A minibinder for a thioredoxin-family protein, one mutation at a time

The starting design is a helical minibinder of 92 residues that rests its first helix against the target, Thiol-disulfide isomerase and thioredoxin.

Target sequence: MKKLIKFYSNNCSPCKAMAPVVEDVLKDTDIKLEEIAIDSEDGLKKASELGIRAVPTFIFTVDGLAKGIKSGVMTRDELSKFVGL

Starting design: SNLSPAERAAKNEKIVLKASVLIQQMKNAIEDSPEDLRALVKKLGEALKKLRKGESAEAVEVAEELVEMLKKSPKGQQFVDRVKEMIDAIKN

Modelled complex:
């Protein structure tokens, strides 16, 4: 199973700007999207456990193994390459 | 331990994910020191392989070696505490 994990917050303009890019890149793919809001206690704990200090942060996993982690915005082409397209 | 087999498996999957994320963060942080990066990533990968095979004692031994290597690496020192937390999680 391929998964893109996006850590975000609701008051994050760069995170909002990435939403349409993520939707476009992932459409017609078998990649699942998991979005984790650091605004919640549970989401903040998950981010802290992984040493994540900024949003947006993306993790790409295959069969539960991280293949990459990137903080900050990505272009459509950068995100496509990040998820192995 | 008091964990059921299912609870133990779920705990191990979480540790495996955290270790794999750590590998990627080490790659990002140590990129301009290729020899240090290669050795550190290889050692963590060895520990990860043993953990996935259920060889927890062996995984701990490898991870303890990794801690000593990280202490000697200028850019690797930032990861020492996270590997120690991983070791504690494997033991408990």
């Amino acid at each position: 199973m391929k998964k893109l994990i996006k850590f975000y917050s609701n008051n994050c303009s760069p995170c909002k700007a990435m939403a349409p890019v993520v939707e476009d890149v992932l459409k017609d793919t078998d990649i699942k999207l998991e979005e984790i809001a650091i605004d919640s206690e549970d989401g903040l704990k998950k981010a802290s456990e992984l040493g994540i200090r900024a949003v947006p942060t993306f993790i790409f996993t295959v069969d539960g193994l991280a293949k990459g982690i990137k903080s900050g915005v990505m272009t459509r082409d950068e995100l496509s390459k990040f998820v192995g397209l | 331990s008091n964990l059921s087999p299912a609870e133990r498996a779920a705990k191990n999957e979480k540790i495996v994910l955290k270790a794999s994320v750590l590998i990627q963060q080490m790659k990002n942080a140590i990129e301009d020191s290729p020899e240090d990066l290669r050795a550190l990533v290889k050692k963590l990968g060895e520990a990860l392989k043993k953990l996935r095979k259920g060889e927890s004692a062996e995984a701990v031994e490898v991870a303890e070696e990794l801690v000593e290597m990280l202490k000697k690496s200028p850019k690797g020192q930032q990861f020492v505490d996270r590997v120690k937390e991983m070791i504690d999680a494997i033991k408990n």

Along the binder's helix 1, S20 and Q24 hydrogen-bond to the backbone of target A66, and N28 to that of target I69, both in a strand. The binder's V21 sits against a nonpolar patch of target L50, I59 and A66. At a neighboring target helix, binder K18 forms a salt bridge with E49, while binder Q25 and R82 hydrogen-bond to the backbone of L50.

All the complexes described here are computed models, so every binding outcome is a prediction rather than a measurement. Each trial makes one mutation in the parent, meaning the best design so far.

1. Q: How is predicted binding affected by R82A? A: It isn't, really. Alanine on helix 4 loses arginine's hydrogen bond to the backbone of target L50, and binder K18 also loses its packing and salt bridge with target E49. These links appear dispensable, and the starting design remains the parent.

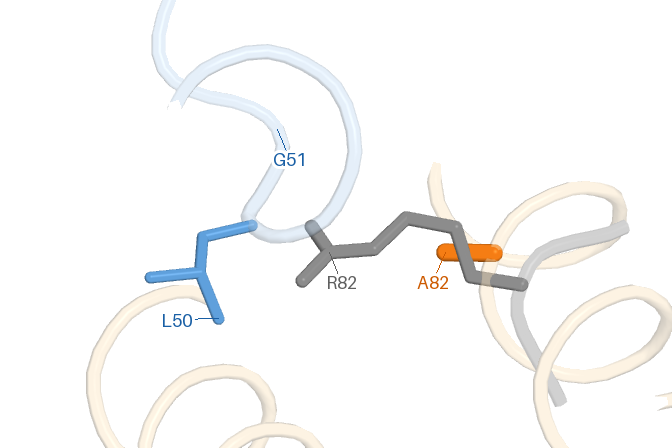
R82A beside target L50 and G51, with the old side chain in gray, the new one in orange and target residues in blue. In every panel, a dashed line is a polar contact in that particular model; the description keeps to bonds found in a majority of the models.

2. Q: True or false: Q25F weakens predicted binding. A: False; it barely shifts. Phenylalanine on helix 1 gives up the hydrogen bond to target L50 but lies against target G51 and I69. Binder Q24 now touches target I69 and binder R52 bonds to the backbone of target D63, while the K18 salt bridge disappears. Gains and losses may cancel, and the mutation is not kept.

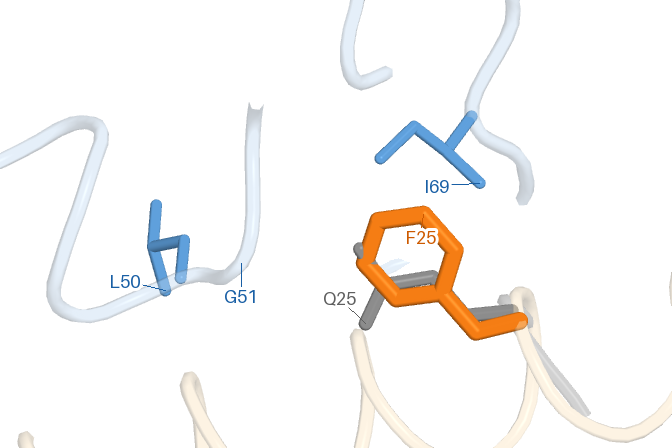
Q25F with target L50, G51 and I69.

3. Q: Up, down or flat: where does S20V send predicted binding? A: Down, and far. The parent's serine, on helix 1, nestles against target L65 and A66 and hydrogen-bonds to the A66 backbone. Valine is branched and has no hydroxyl, and the variant cannot be placed reliably on the target. Crowding, the missing bond or both could be responsible. Serine stays.

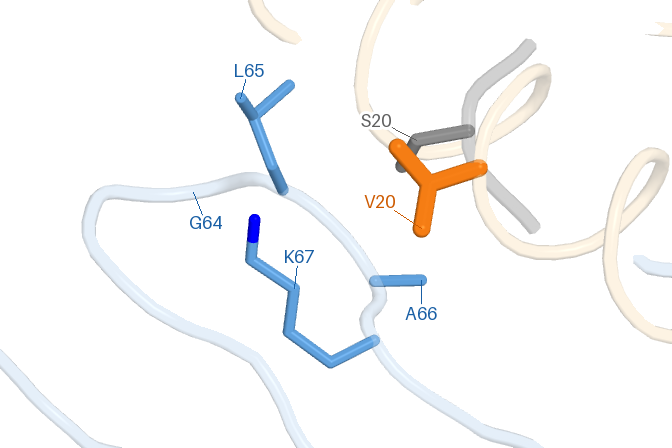
S20V laid onto the parent's pose, with target G64, L65, A66 and K67.

4. Q: What does Q25Y do to modeled binding? A: Very little. Tyrosine still leans on target I69 and bonds to the backbone of target G51 in place of L50. As with phenylalanine, binder Q24 reaches target I69 and binder R52 bonds to target D63. There seems to be room for a ring here but no clear benefit, so Q25 stays.

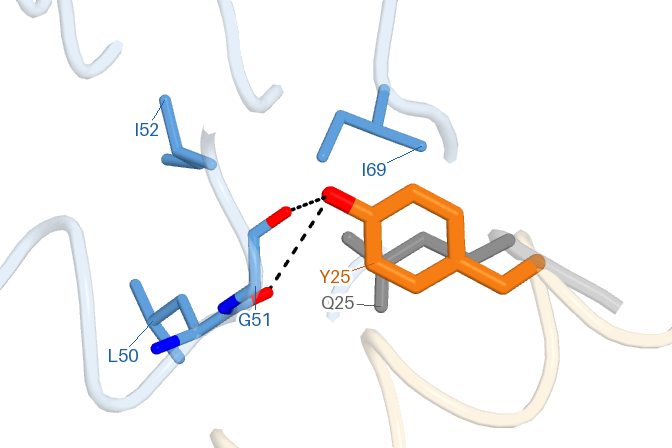
Q25Y with target L50, G51, I52 and I69.

5. Q: True or false: S20I is predicted to make a weaker binder. A: True, much weaker. Isoleucine might seem a good partner for the nonpolar target L65, but its side chain cannot replace serine's hydrogen bond to target A66. No dependable bound arrangement emerges, and the mutation is dropped.

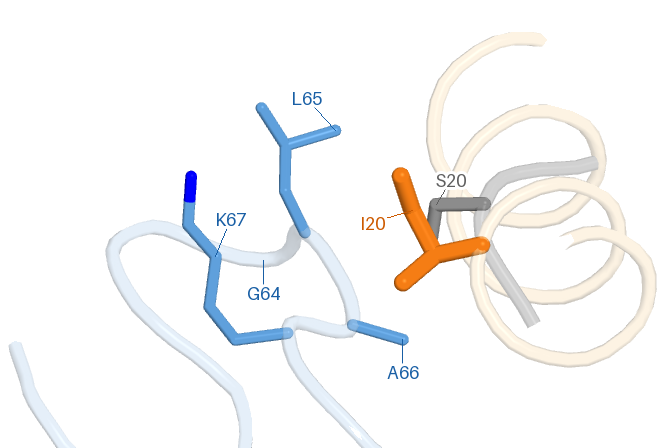
S20I overlaid on the parent's pose, near target G64, L65, A66 and K67.

6. Q: Up, down or flat: how does I30L affect computed binding? A: Up. Neither isoleucine nor leucine at this helix 1 position keeps contact with the target, so the contacts do not explain the gain. Leucine generally suits helices better and may steady the one that does most of the binding. I30L is carried forward.

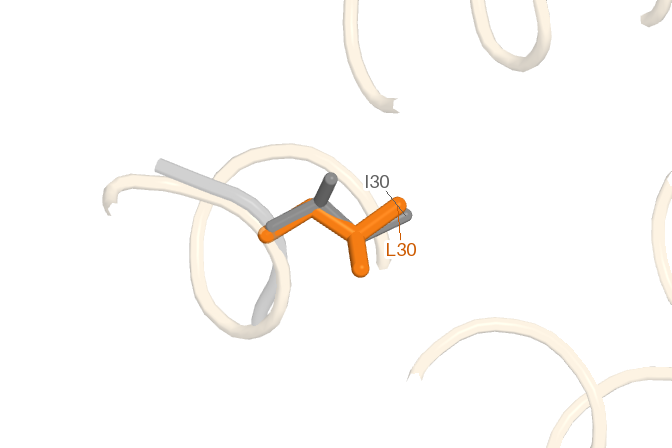
I30L, with no target residue close enough to be drawn.

7. Q: How does predicted binding respond to R52N? A: It hardly changes. In this parent, R52 on helix 2 rests against target L65, whereas the shorter asparagine makes no lasting contact. That touch seems to contribute little by itself. The parent keeps R52.

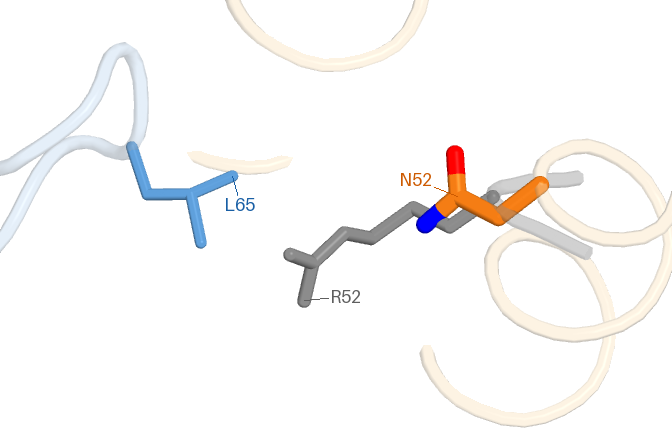
R52N with target L65.

8. Q: True or false: R82L weakens modeled binding. A: False; it stays about level. Leucine trades the hydrogen bond to target L50 for contact with target G51, in a loop. Binder K18 swaps its packing and salt bridge with target E49 for a bond to that residue's backbone. The exchange looks even and is not adopted.

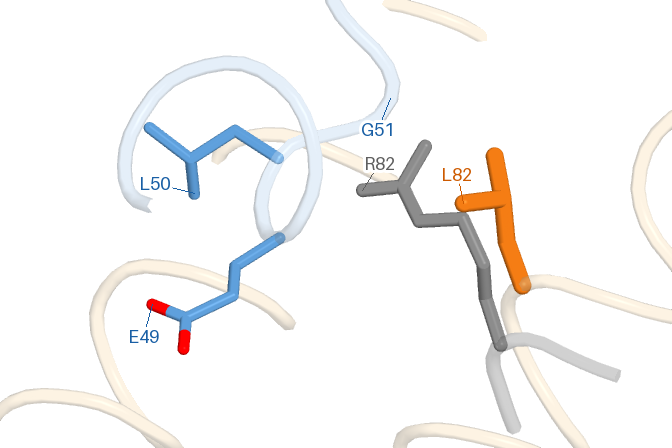
R82L with target E49, L50 and G51.

9. Q: Up, down or flat: what is expected of binding with Q24I? A: Flat. Isoleucine on helix 1 loses the hydrogen bond to target A66, but still lies along target A66, K67 and G68 and extends to I69. Binder L48 gains contact with target L65, while binder Q25 and N28 lose their links to target I69. Added nonpolar contact may offset the lost bonds. Q24 stays.

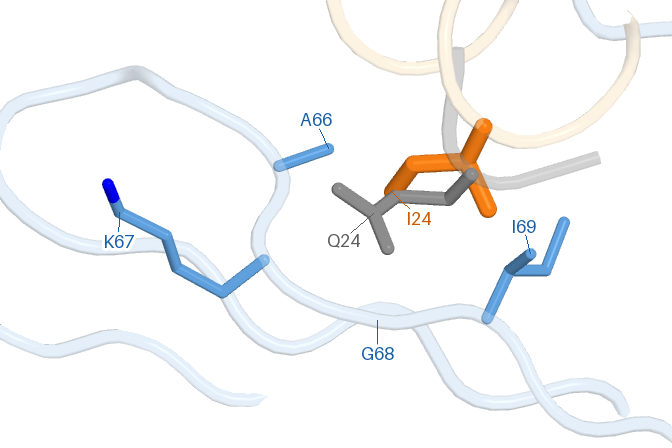
Q24I with target A66, K67, G68 and I69.

10. Q: How is computed binding affected by S20L? A: Negatively, by a wide margin. Serine's fit against target L65 and A66 gives way to a complex too uncertain to interpret. Leucine branches farther from the backbone than valine or isoleucine, so the location of the branch is unlikely to be the problem. The parent is unchanged.

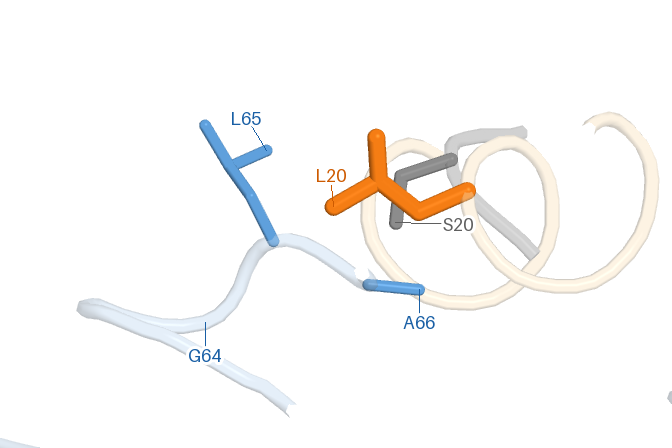
S20L laid onto the parent's pose, with target G64, L65 and A66.

11. Q: True or false: A6E lowers predicted affinity. A: False; it scarcely moves. This position lies early in helix 1, where neither alanine nor glutamate engages the target. The new negative charge has no steady partner across the interface, and the mutation is left behind.

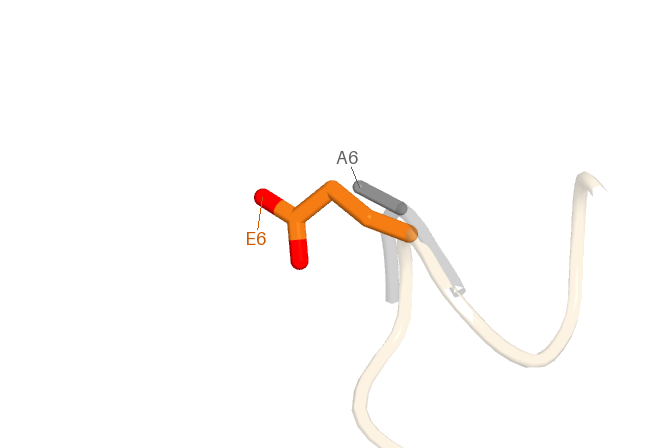
A6E, with no target residue near enough to show.

12. Q: Up, down or flat: how does S20Y move modeled binding? A: Sharply down. Tyrosine has a hydroxyl, but at the tip of a large ring, probably too far out to mimic serine's bond to target A66. The model finds no convincing placement for this variant, and S20 is retained.

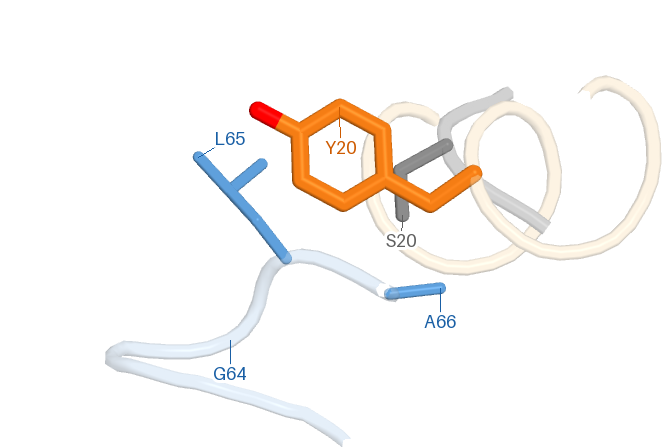
S20Y overlaid on the parent's pose, near target G64, L65 and A66.

13. Q: How is predicted binding affected by A19G? A: Positively. Neither residue at this helix 1 position has a steady target contact, but binder R52 gains a hydrogen bond to the backbone of target D63, in a loop. Glycine usually destabilizes helices, though here removing a methyl group next to S20 may let the binder settle differently. A19G joins I30L in the parent.

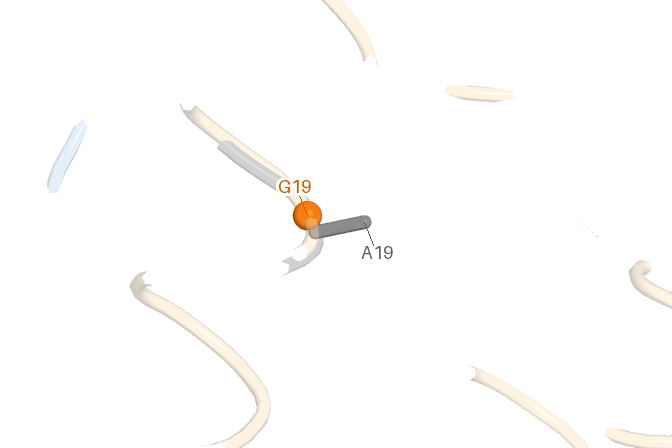
A19G, with no target residue within drawing range.

14. Q: True or false: S20F is expected to weaken binding. A: True, severely. Phenylalanine puts a bulky ring where serine tucks against target L65 and A66, and offers no hydroxyl to the backbone. No trustworthy binding geometry results, which again suggests a shortage of space. The mutation is discarded.

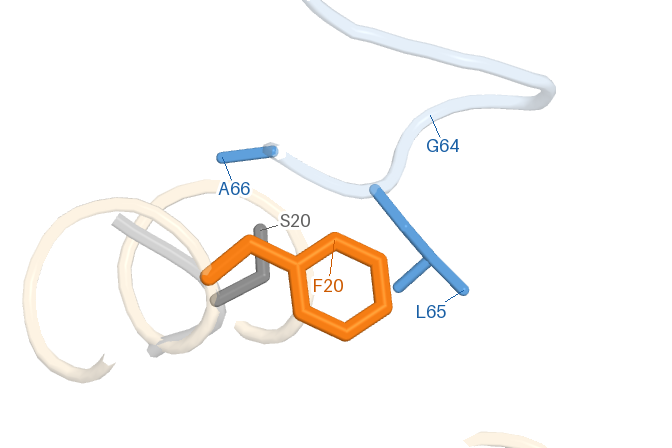
S20F laid onto the parent's pose, with target G64, L65 and A66.

15. Q: Up, down or flat: where does K18G take computed binding? A: Flat. Lysine on helix 1 lies against target E49 and L50 and pairs its charge with E49, while glycine only grazes L50. Surface salt bridges compete with water, which may be why losing this one costs so little. The parent keeps K18.

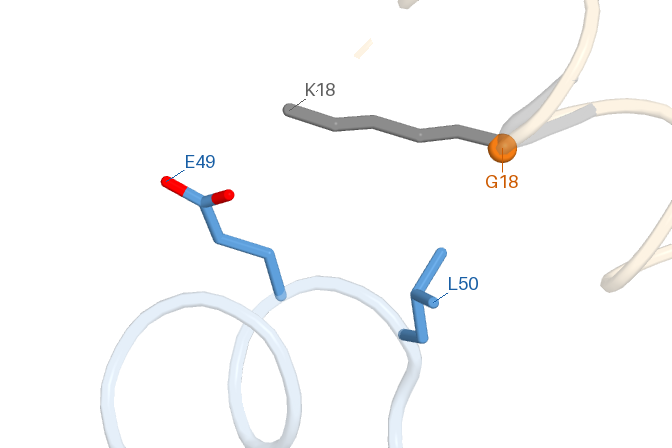
K18G with target E49 and L50.

16. Q: How does R82Y affect expected binding? A: Negatively. Tyrosine loses the hydrogen bond to target L50 and finds no stable contact of its own. Alanine and leucine lose that bond without a clear penalty in earlier parents, so the cause may be an awkward fit of the ring, though the contacts do not show one. R82 stays.

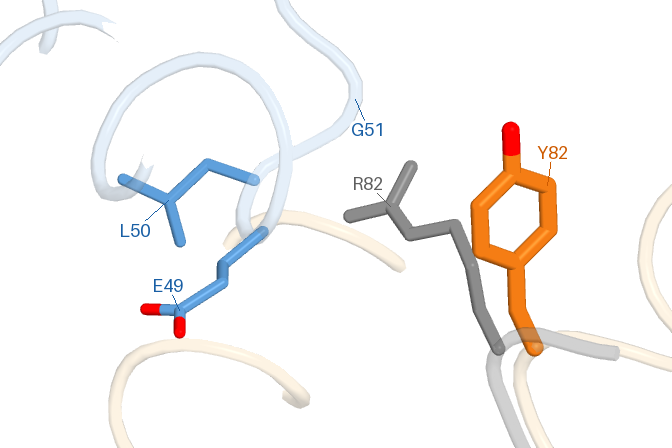
R82Y with target E49, L50 and G51.

17. Q: True or false: K49P makes a weaker binder in the model. A: False; it is predicted to become stronger. Lysine on the binder's helix 2 has no lasting target contact, but proline presses against target L65, and binder V16 now does too. The salt bridge from binder K18 to target E49 is lost. Proline often disrupts helices, yet here better burial of the nonpolar L65 may outweigh any strain. K49P is kept.

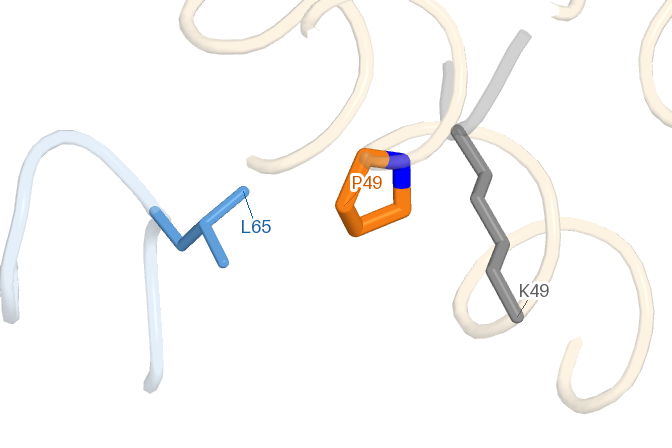
K49P with target L65.

The best design overall carries I30L, A19G and K49P. It is predicted to bind far better than the start, and its interface is modeled with confidence.

Final design: SNLSPAERAAKNEKIVLKGSVLIQQMKNALEDSPEDLRALVKKLGEALPKLRKGESAEAVEVAEELVEMLKKSPKGQQFVDRVKEMIDAIKN

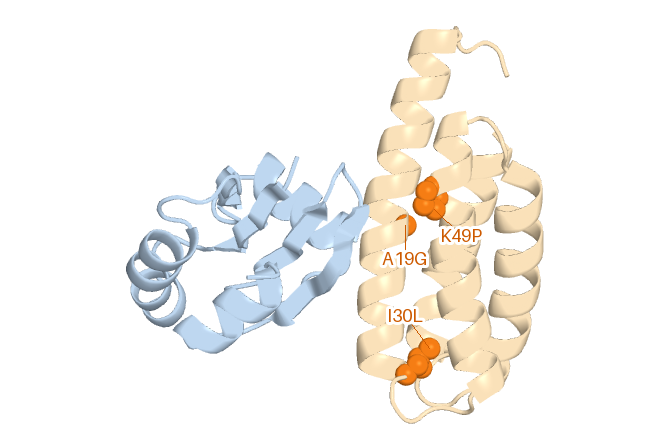
The whole final complex, with the target in pale blue, the binder in pale orange and side chains that differ from the start as orange spheres.

For this target, the predictions favor a helix laid along the strand from L65 to I69, offering polar side chains to its backbone. Binder position 20 is the most demanding one tested and favors serine, which is small and bonds to target A66. Avoid valine, isoleucine, leucine, phenylalanine and tyrosine there. Binder Q24 and N28 add backbone bonds, and V21 supplies nonpolar contact with target L50, I59 and A66, although V21 and N28 are never varied.

The predictions also favor nonpolar company for target L65, provided by binder V16 and P49 alongside R52, which bonds to target D63. Leucine at binder position 30 and glycine at 19 appear to help indirectly.

Other binder positions are more forgiving. Position 24 accepts isoleucine and position 25 an aromatic ring, without predicted gain, and the K18 salt bridge appears optional. Position 82 tolerates arginine, alanine or leucine, but tyrosine is best avoided.